# Substitution notebook: a 69-residue minibinder against Regulatory protein MarR

The target was Regulatory protein MarR, from Spirochaetota.

Target sequence: MHQQLCALKDILRSITQLEEAIQATYHISLTEAMVLCAIDGGCRYAHDLAEDVGLSPSRLSRIIAGLERKGLLEREQNREDRRHWQNRPTEAGKTLLVHMKTEGIDIPPALESIILVHEKE

Starting binder, the first reference: SDEKEFKKTLKRAKDLQKAVRNKEIGKGEGLQLTKSIIRDALATGENVPDSLVQELLQIVISILALIFN

Co-folded model of the target and the binder:
């Protein structure tokens, strides 16, 4: 067994563990978590958000609707351009994000160096 | 052969890296395709030269850095 194949196995297991931990702890998918995080980080308009997370507009709309039903996200009309909607986390959504970043998810070691060097989440 | 199949997987990884870097594919779909590439590499990787496996590993790490950053 190559050491490089062992590293690949560890990476695959770690990605799966992250997905499972988010679902088990917060009852959202990793994709839903990525969308919520992007909105909290300032990516509030649907077009920019779809591009950032790599979703079709229709699939993004379904993800946003699901987050709204769960009380984690809300839409508001842009006061400066009433033709555009923007998204923002609810208080519950903000609480979920803070918990996820501080105490709620152990990042598997194989991903930790990749994530911590470039991004915290 | 396993090496021939591994090289196809390596090509897929290079294409995905390019697509993620150029934002032609999003982070969510990119992550799922990365998982598929790893599974296929593990299926054939025992019987291929170390240099090919190392090359694939570096590409996978690069893709994940792009996705999570």

Structures and outcomes alike were computed by a model, which scored each modelled interface; nothing here was measured.

## 1. p.Glu29Thr, p.Lys35Glu, p.Asn69Gly

Three changes were made to the binder: p.Glu29Thr, p.Lys35Glu and p.Asn69Gly. The predicted outcome for binding was a decline, and the reference stayed as it was. Lys35, in the binder's second helix, had lain against target Leu12 and Ile15 and formed a salt bridge with target Glu19. Glu35 kept the two nonpolar neighbors but set a negative charge near Glu19, so repulsion probably contributed. Binder Gln32 also lost its hydrogen bond to Glu19. Residue 29 had no steady contact before or after, while Gly69 gave up a marginal touch on Ile114 and Ile115.

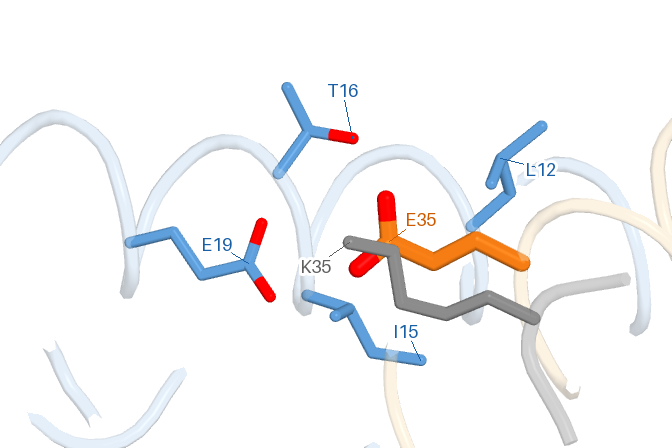
Close-up of p.Lys35Glu, with the old side chain gray, the new one orange and target residues Leu12, Ile15, Thr16 and Glu19 blue. Only one of the repeated predictions is pictured each time, with dashes for its possible hydrogen bonds; some don't hold up in repeat predictions, and the text doesn't count them.

## 2. p.Gln54Leu, p.Leu57Met

The predicted grip of the p.Gln54Leu, p.Leu57Met variant on the target neither tightened nor loosened, and the reference was kept. Both positions lie in the binder's third helix. Gln54 had touched target Gln4 and hydrogen-bonded to it; Leu54 kept the contact without the bond. Met57 held the same three neighbors as Leu57: target Gln4, Ala7 and Leu8. Methionine is also nonpolar and of similar size, which may be why that exchange was tolerated.

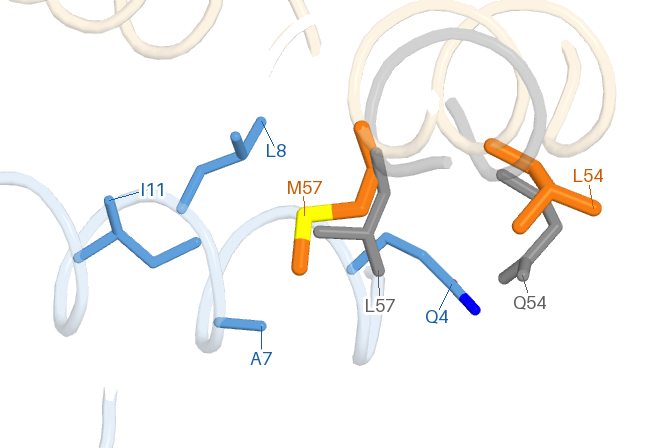
Close-up of p.Gln54Leu and p.Leu57Met beside target residues Gln4, Ala7, Leu8 and Ile11.

## 3. p.Ile38Phe, p.Glu46Ser

p.Ile38Phe and p.Glu46Ser on the binder: predicted binding far down against the reference, which was retained. Ile38, in the second helix, had sat against target Leu8 and Leu12. Phe38 met Ile11 and Leu12 instead, and binder Val60 lost its own contact with Leu8. In the loop after that helix, Ser46 gave up Glu46's contact with target Leu5, though its backbone gained a hydrogen bond to His2. Binder Asn69 also gained one, to His118. The bulkier phenylalanine may have fitted poorly among these side chains, but the two substitutions were not separated.

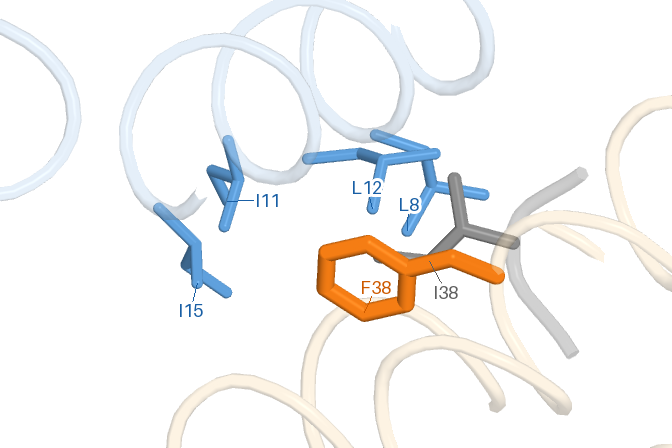
Close-up of p.Ile38Phe beside target residues Leu8, Ile11, Leu12 and Ile15.

## 4. p.Thr9Ile, p.Val53Gln

Judged against the reference, p.Thr9Ile with p.Val53Gln conferred no real change in predicted binding, and neither was carried forward. Residue 9, in the first helix, had no steady target contact in either form. At the start of the third helix, Gln53 touched target Gln4 and Leu5, just as Val53 had. Glutamine can offer both polar groups and a carbon chain, which may suit this mixed pair. Elsewhere, binder Lys27 lost Met34 but gained a backbone-to-backbone hydrogen bond with target Asp52; Leu56 gained Leu8, and Glu46 lost Leu5.

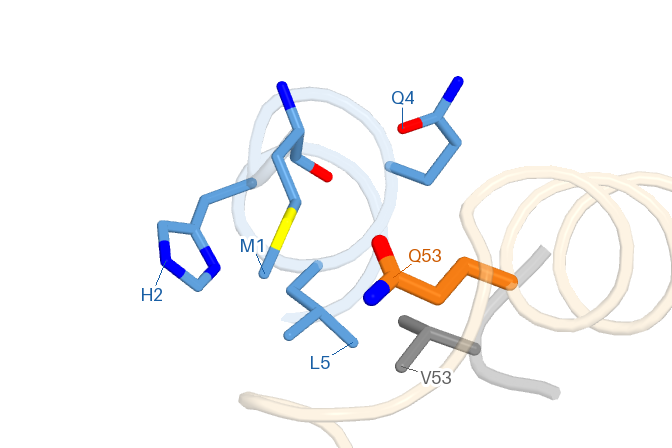
Close-up of p.Val53Gln beside target residues Met1, His2, Gln4 and Leu5.

## 5. p.Glu29Gln, p.Glu46His

With p.Glu29Gln and p.Glu46His in place, the target was predicted to be engaged about as well as by the reference, which remained unchanged. His46, in the loop, rested against target Leu5 as Glu46 had. Gln29, in the second helix, gained only a marginal touch on target Val53 and Gly54, and neighboring Lys27 added a backbone-to-backbone hydrogen bond with Asp52. With the contact at Leu5 preserved, losing the negative charge at position 46 seemed to matter little.

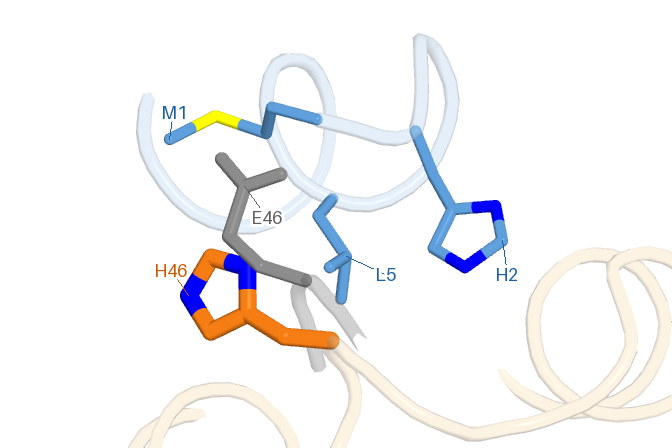
Close-up of p.Glu46His beside target residues Met1, His2 and Leu5.

## 6. p.Val53Asn, p.Leu56Ala

Relative to the reference, p.Val53Asn with p.Leu56Ala did not noticeably alter the predicted association with the target, and the reference stood. In the third helix, Asn53 kept Val53's contacts with target Gln4 and Leu5. Leu56 had only grazed target Leu8, and the shorter Ala56 did not reach it. Little contact was at stake at position 56, which may explain the small effect. Position 53 again accepted a polar side chain.

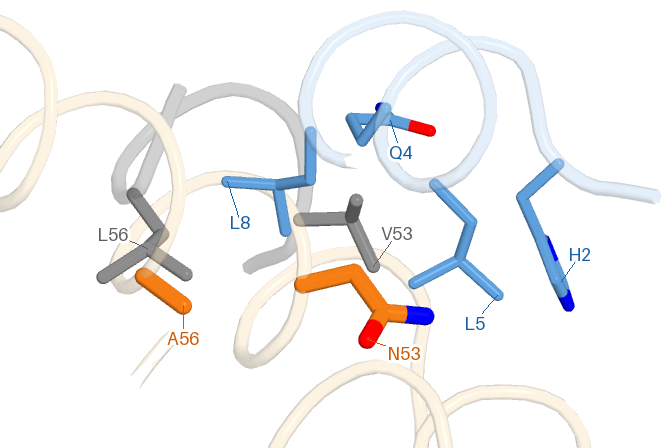
Close-up of p.Val53Asn and p.Leu56Ala beside target residues His2, Gln4, Leu5 and Leu8.

## 7. p.Gly45Asp, p.Asp50Pro, p.Leu64Phe

Three changes were made to the binder: p.Gly45Asp, p.Asp50Pro and p.Leu64Phe. The predicted outcome for binding was a decline, so none was kept. Leu64, in the third helix, had sat against target Ile15 and Ile114; Phe64 kept Ile15 but exchanged Ile114 for Leu111 and Ile115. Asp45, in the loop, made a firmer contact with target Leu5, while Leu42 and Glu46 both lost theirs. Pro50 gave up a slight touch on Gln4. Phenylalanine's extra bulk may have disturbed the fit at position 64, though any of the three could have been responsible.

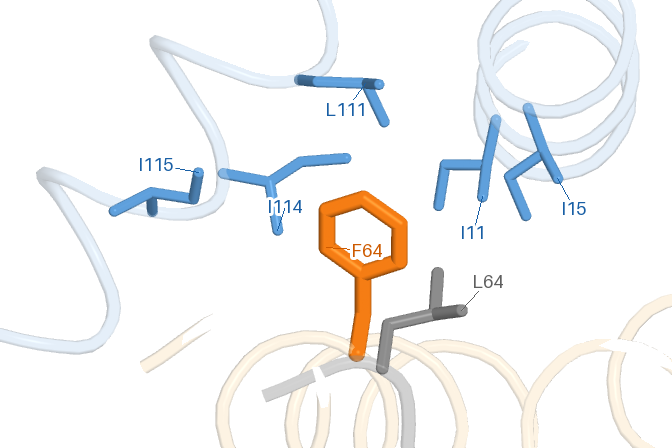
Close-up of p.Leu64Phe beside target residues Ile11, Ile15, Leu111, Ile114 and Ile115.

## 8. p.Leu42Val, p.Leu57Ile

The predicted grip of the p.Leu42Val, p.Leu57Ile variant on the target held about steady, and the reference was not replaced. Val42, in the second helix, kept target Lys9 but lost Leu5. Ile57, in the third, kept Gln4 and Leu8 but lost Ala7. Binder Val53 and Val60 also lost contacts, with Leu5 and Leu8 respectively, while Asp50 gained one with Gln4. Both new side chains were still nonpolar, which may have softened the effect of these losses.

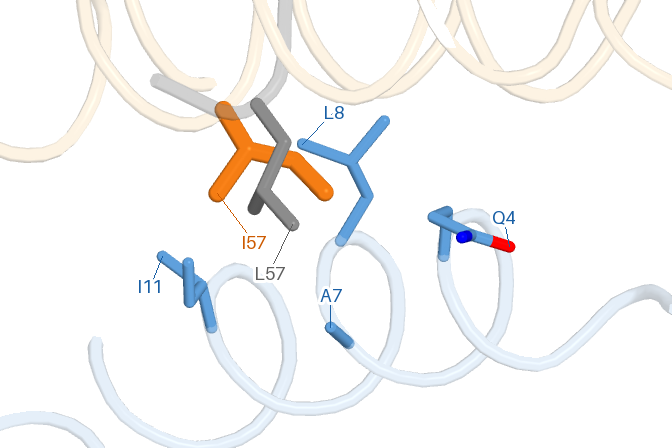
Close-up of p.Leu57Ile beside target residues Gln4, Ala7, Leu8 and Ile11.

## 9. p.Leu31Ala, p.Arg39Lys, p.Phe68Trp

p.Leu31Ala, p.Arg39Lys and p.Phe68Trp on the binder: predicted binding down against the reference, which was retained. Leu31, in the second helix, had lain against target Ile15; Ala31 made no steady contact. Near the end of the third helix, Phe68 had touched Leu18 and Ile115, whereas Trp68 met only Ile15. Lys39 made a firmer contact with target Leu12 than Arg39 had. A net loss of nonpolar contact is a plausible cause, but the shares of the three substitutions are unknown.

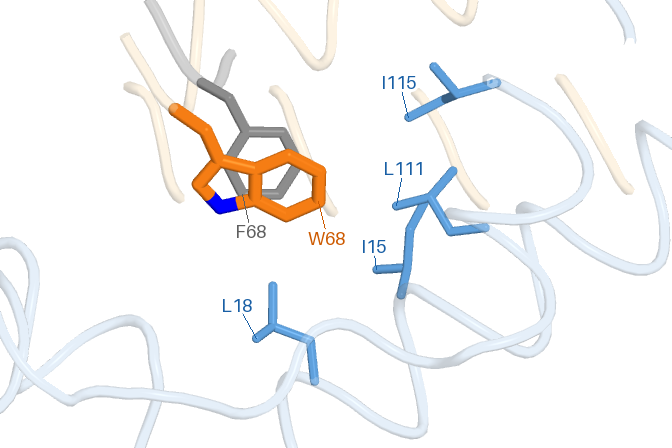
Close-up of p.Phe68Trp beside target residues Ile15, Leu18, Leu111 and Ile115.

## 10. p.Gln54Ala, p.Ala65Ile

Judged against the reference, p.Gln54Ala with p.Ala65Ile conferred almost no change in predicted binding, and the reference continued. Both residues are in the third helix. Ala54 lost the hydrogen bond to target Gln4 and only grazed that residue. Ile65 touched target Ile114 as marginally as Ala65 had. Binder Lys27 lost its contact with Met34. As with Leu54 earlier, the model appeared to place little weight on the bond from position 54.

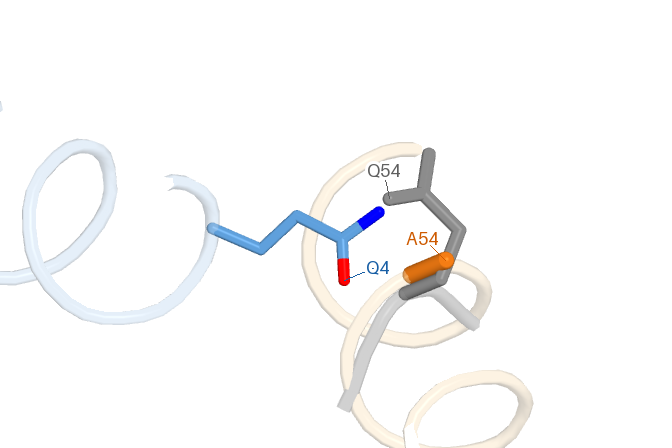
Close-up of p.Gln54Ala beside target residue Gln4.

## 11. p.Val53Gln, p.Leu57His

With p.Val53Gln and p.Leu57His in place, the target was predicted to be engaged better than by the reference, and this variant became the new reference. His57 hydrogen-bonded to target Gln4 while keeping Ala7 and Leu8; Gln53 kept Gln4 and Leu5 and added His2. Binder Glu29 gained a backbone-to-backbone hydrogen bond with target Val53 and a contact with Gly54, and Lys27 gained a backbone-to-backbone bond with Asp52. Lost were Lys27's contact with Met34, Glu46's with Leu5, and Gln54's hydrogen bond to Gln4. Histidine's mix of polar and aromatic character may suit this spot. Gln53 had made little difference alongside Ile9, but His57 was never tested alone.

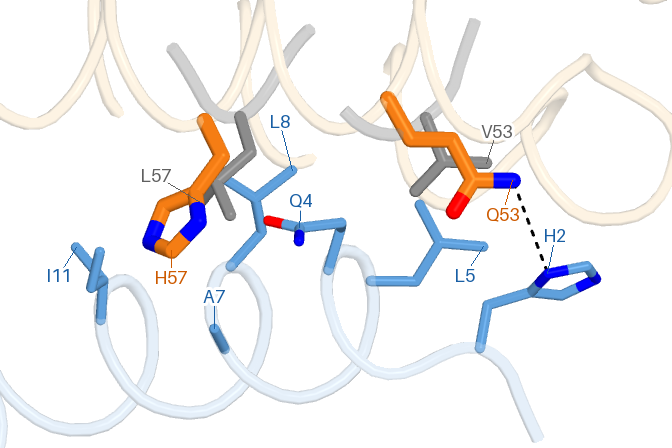
Close-up of p.Val53Gln and p.Leu57His beside target residues His2, Gln4, Leu5, Ala7, Leu8 and Ile11.

## 12. p.Lys35Ala, p.Arg39Met

Relative to the new reference, p.Lys35Ala with p.Arg39Met greatly weakened the predicted association with the target, and neither was adopted. Ala35 still touched target Ile15 but lost Leu12 and the salt bridge with Glu19. Met39 made a firmer contact with Leu12. Binder Leu64 gained Ile11 and Phe68 gained Leu111, yet backbone-to-backbone hydrogen bonds from Lys27, Gly28 and Glu29 to the target's Asp52 and Val53 disappeared. Loss of the positive charge facing Glu19 is a likely contributor, in keeping with the earlier Glu35 variant.

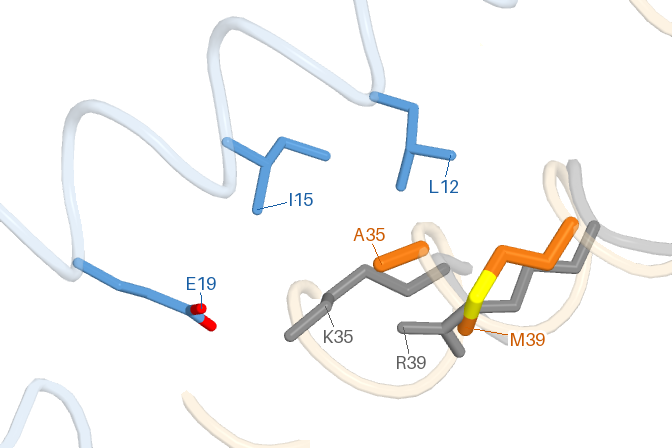
Close-up of p.Lys35Ala and p.Arg39Met beside target residues Leu12, Ile15 and Glu19.

## 13. p.Gly28Asp, p.Gln54Arg

Two changes were made to the binder: p.Gly28Asp and p.Gln54Arg. The predicted outcome for binding was an improvement, and both were carried into the new reference. Gly28, at the start of the second helix, had offered only a backbone-to-backbone hydrogen bond with target Val53. Asp28 kept it and added a salt bridge with target Arg59, a hydrogen bond to Thr31, and contacts with Thr31, Val53 and Leu55. Arg54 stayed against Gln4. Lys27 gained a backbone-to-backbone bond with Val53, while Gln32 lost its hydrogen bond to Glu19. The opposite charges of Asp28 and Arg59 offer a plausible reason, though Arg54 came along too.

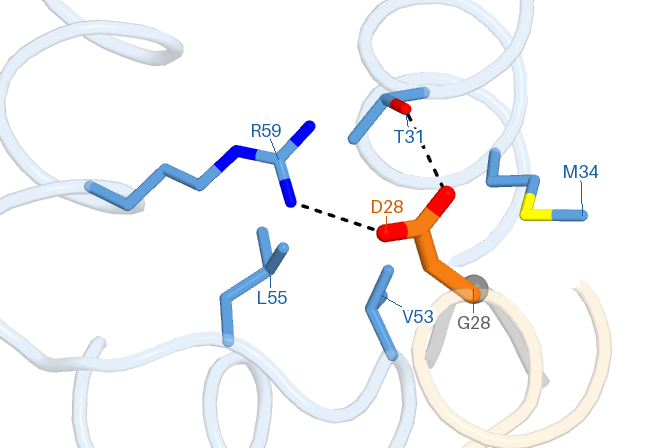
Close-up of p.Gly28Asp beside target residues Thr31, Met34, Val53, Leu55 and Arg59.

## 14. p.Arg39Met, p.Gly45Ile, p.Glu46Tyr

The predicted grip of the p.Arg39Met, p.Gly45Ile, p.Glu46Tyr variant on the target loosened, and the reference was kept. Met39 and Ile45 touched target Leu12 and Leu5 as marginally as the residues they replaced. Tyr46, in the loop, settled against target His2, where Glu46 had only brushed His2 and Leu5. These contacts do not account for the decline.

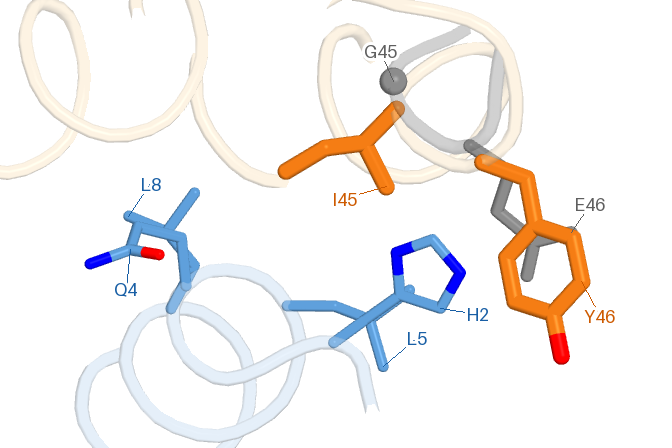
Close-up of p.Gly45Ile and p.Glu46Tyr beside target residues His2, Gln4, Leu5 and Leu8.

## 15. p.Ile38Glu, p.Leu64Val

p.Ile38Glu and p.Leu64Val on the binder: predicted binding down against the reference, which was retained. Glu38 touched target Ile11 and Leu12 and its side chain hydrogen-bonded to the backbone of Leu12, but contact with Leu8 was lost. Val64, in the third helix, kept Ile114 and lost Ile15. Placing a charge among nonpolar target side chains probably cost more than the new bond returned, although the smaller Val64 may have contributed.

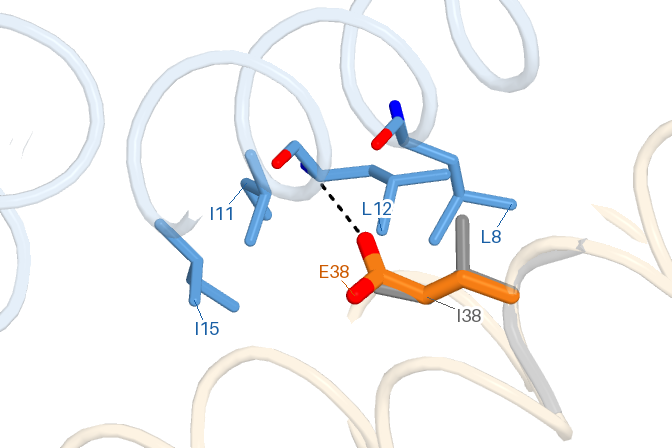
Close-up of p.Ile38Glu beside target residues Leu8, Ile11, Leu12 and Ile15.

## 16. p.Glu46Gln, p.Arg54Gln, p.Ala65Lys

Judged against the reference, p.Glu46Gln, p.Arg54Gln and p.Ala65Lys together conferred improved predicted binding, and all three entered the new reference. Gln46 brushed target His2 and Leu5 much as Glu46 had. Gln54, a return to the starting residue, stayed against Gln4 as Arg54 had. The visible difference was at position 65, where Lys65 made a firmer contact with target Ile114 than Ala65 had. Lysine's longer chain could explain that contact, but not which substitution brought the gain.

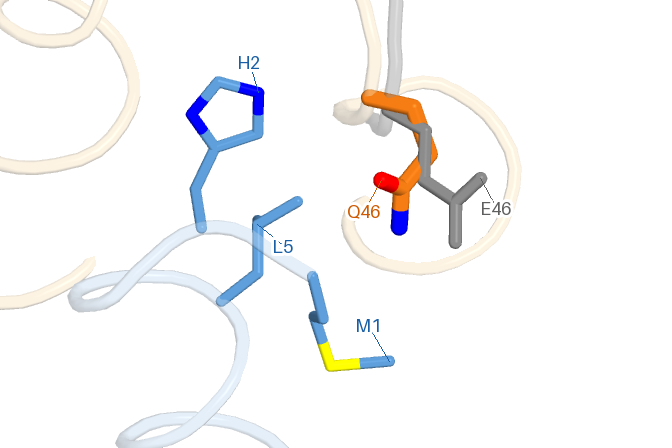
Close-up of p.Glu46Gln beside target residues Met1, His2 and Leu5.

## 17. p.Arg39Met, p.Lys65Trp

With p.Arg39Met and p.Lys65Trp in place, the target was predicted to be engaged worse than by the reference, which was left unchanged. Trp65 still rested against target Ile114, and Met39 still only grazed Leu12. The contacts were essentially the same, so they do not explain the decline.

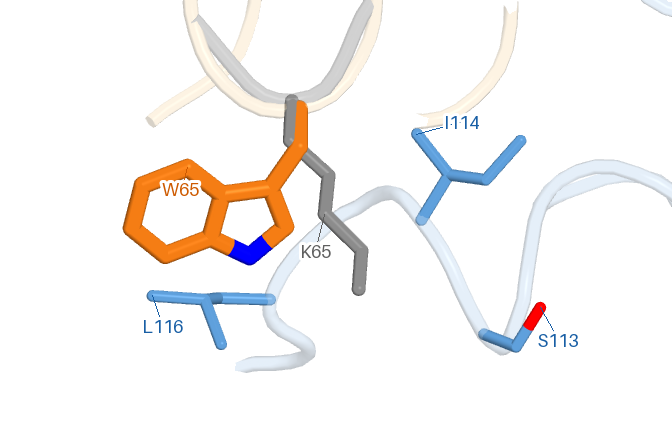
Close-up of p.Lys65Trp beside target residues Ser113, Ile114 and Leu116.

## The final reference

The best design overall was the variant from entry 16, predicted to bind far better than the starting binder. It differed from the start by p.Gly28Asp, p.Glu46Gln, p.Val53Gln, p.Leu57His and p.Ala65Lys.

Final binder: SDEKEFKKTLKRAKDLQKAVRNKEIGKDEGLQLTKSIIRDALATGQNVPDSLQQELHQIVISILKLIFN

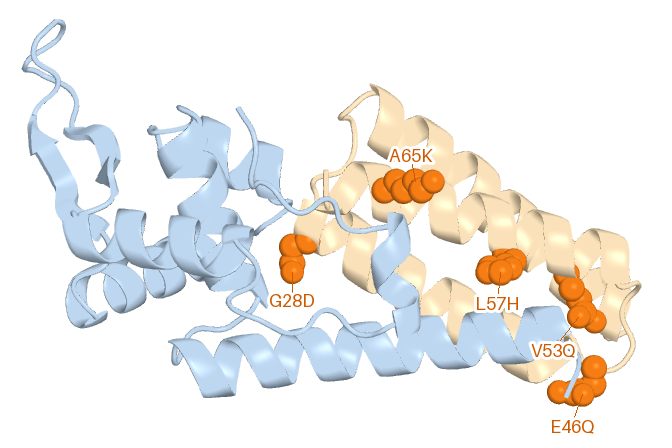
The whole final complex, with the target pale blue, the binder pale orange and the side chains that differ from the start shown as orange spheres.

## What this target wants from a binder

The predictions favor a nonpolar core with charged and polar groups placed around it. In the second helix, Ile38 faced target Leu8 and Leu12, and both phenylalanine and glutamate there accompanied declines. Leu31 against Ile15, and Leu64 and Phe68 near Ile15, Leu18 and the Ile114–Ile115 stretch, also look worth keeping, though their replacements were always tested in company.

Charge should answer charge. Lys35 is best kept positive opposite target Glu19, since both glutamate and alanine there came with losses. Asp28 appears well matched to target Arg59 and Thr31.

Around target Gln4, polar side chains are welcome. Position 53 accepted glutamine and asparagine, and His57 joined a gain, whereas methionine and isoleucine at 57 changed little. Position 54 was permissive.

At the edges, the advice is weaker. Gln46 and Lys65 arrived together in an improvement; tyrosine at 46 and tryptophan at 65 each appeared in a decline, so large aromatic residues there are a doubtful choice. Every replacement of Arg39 coincided with a loss, but never alone, so keeping it is merely the cautious course.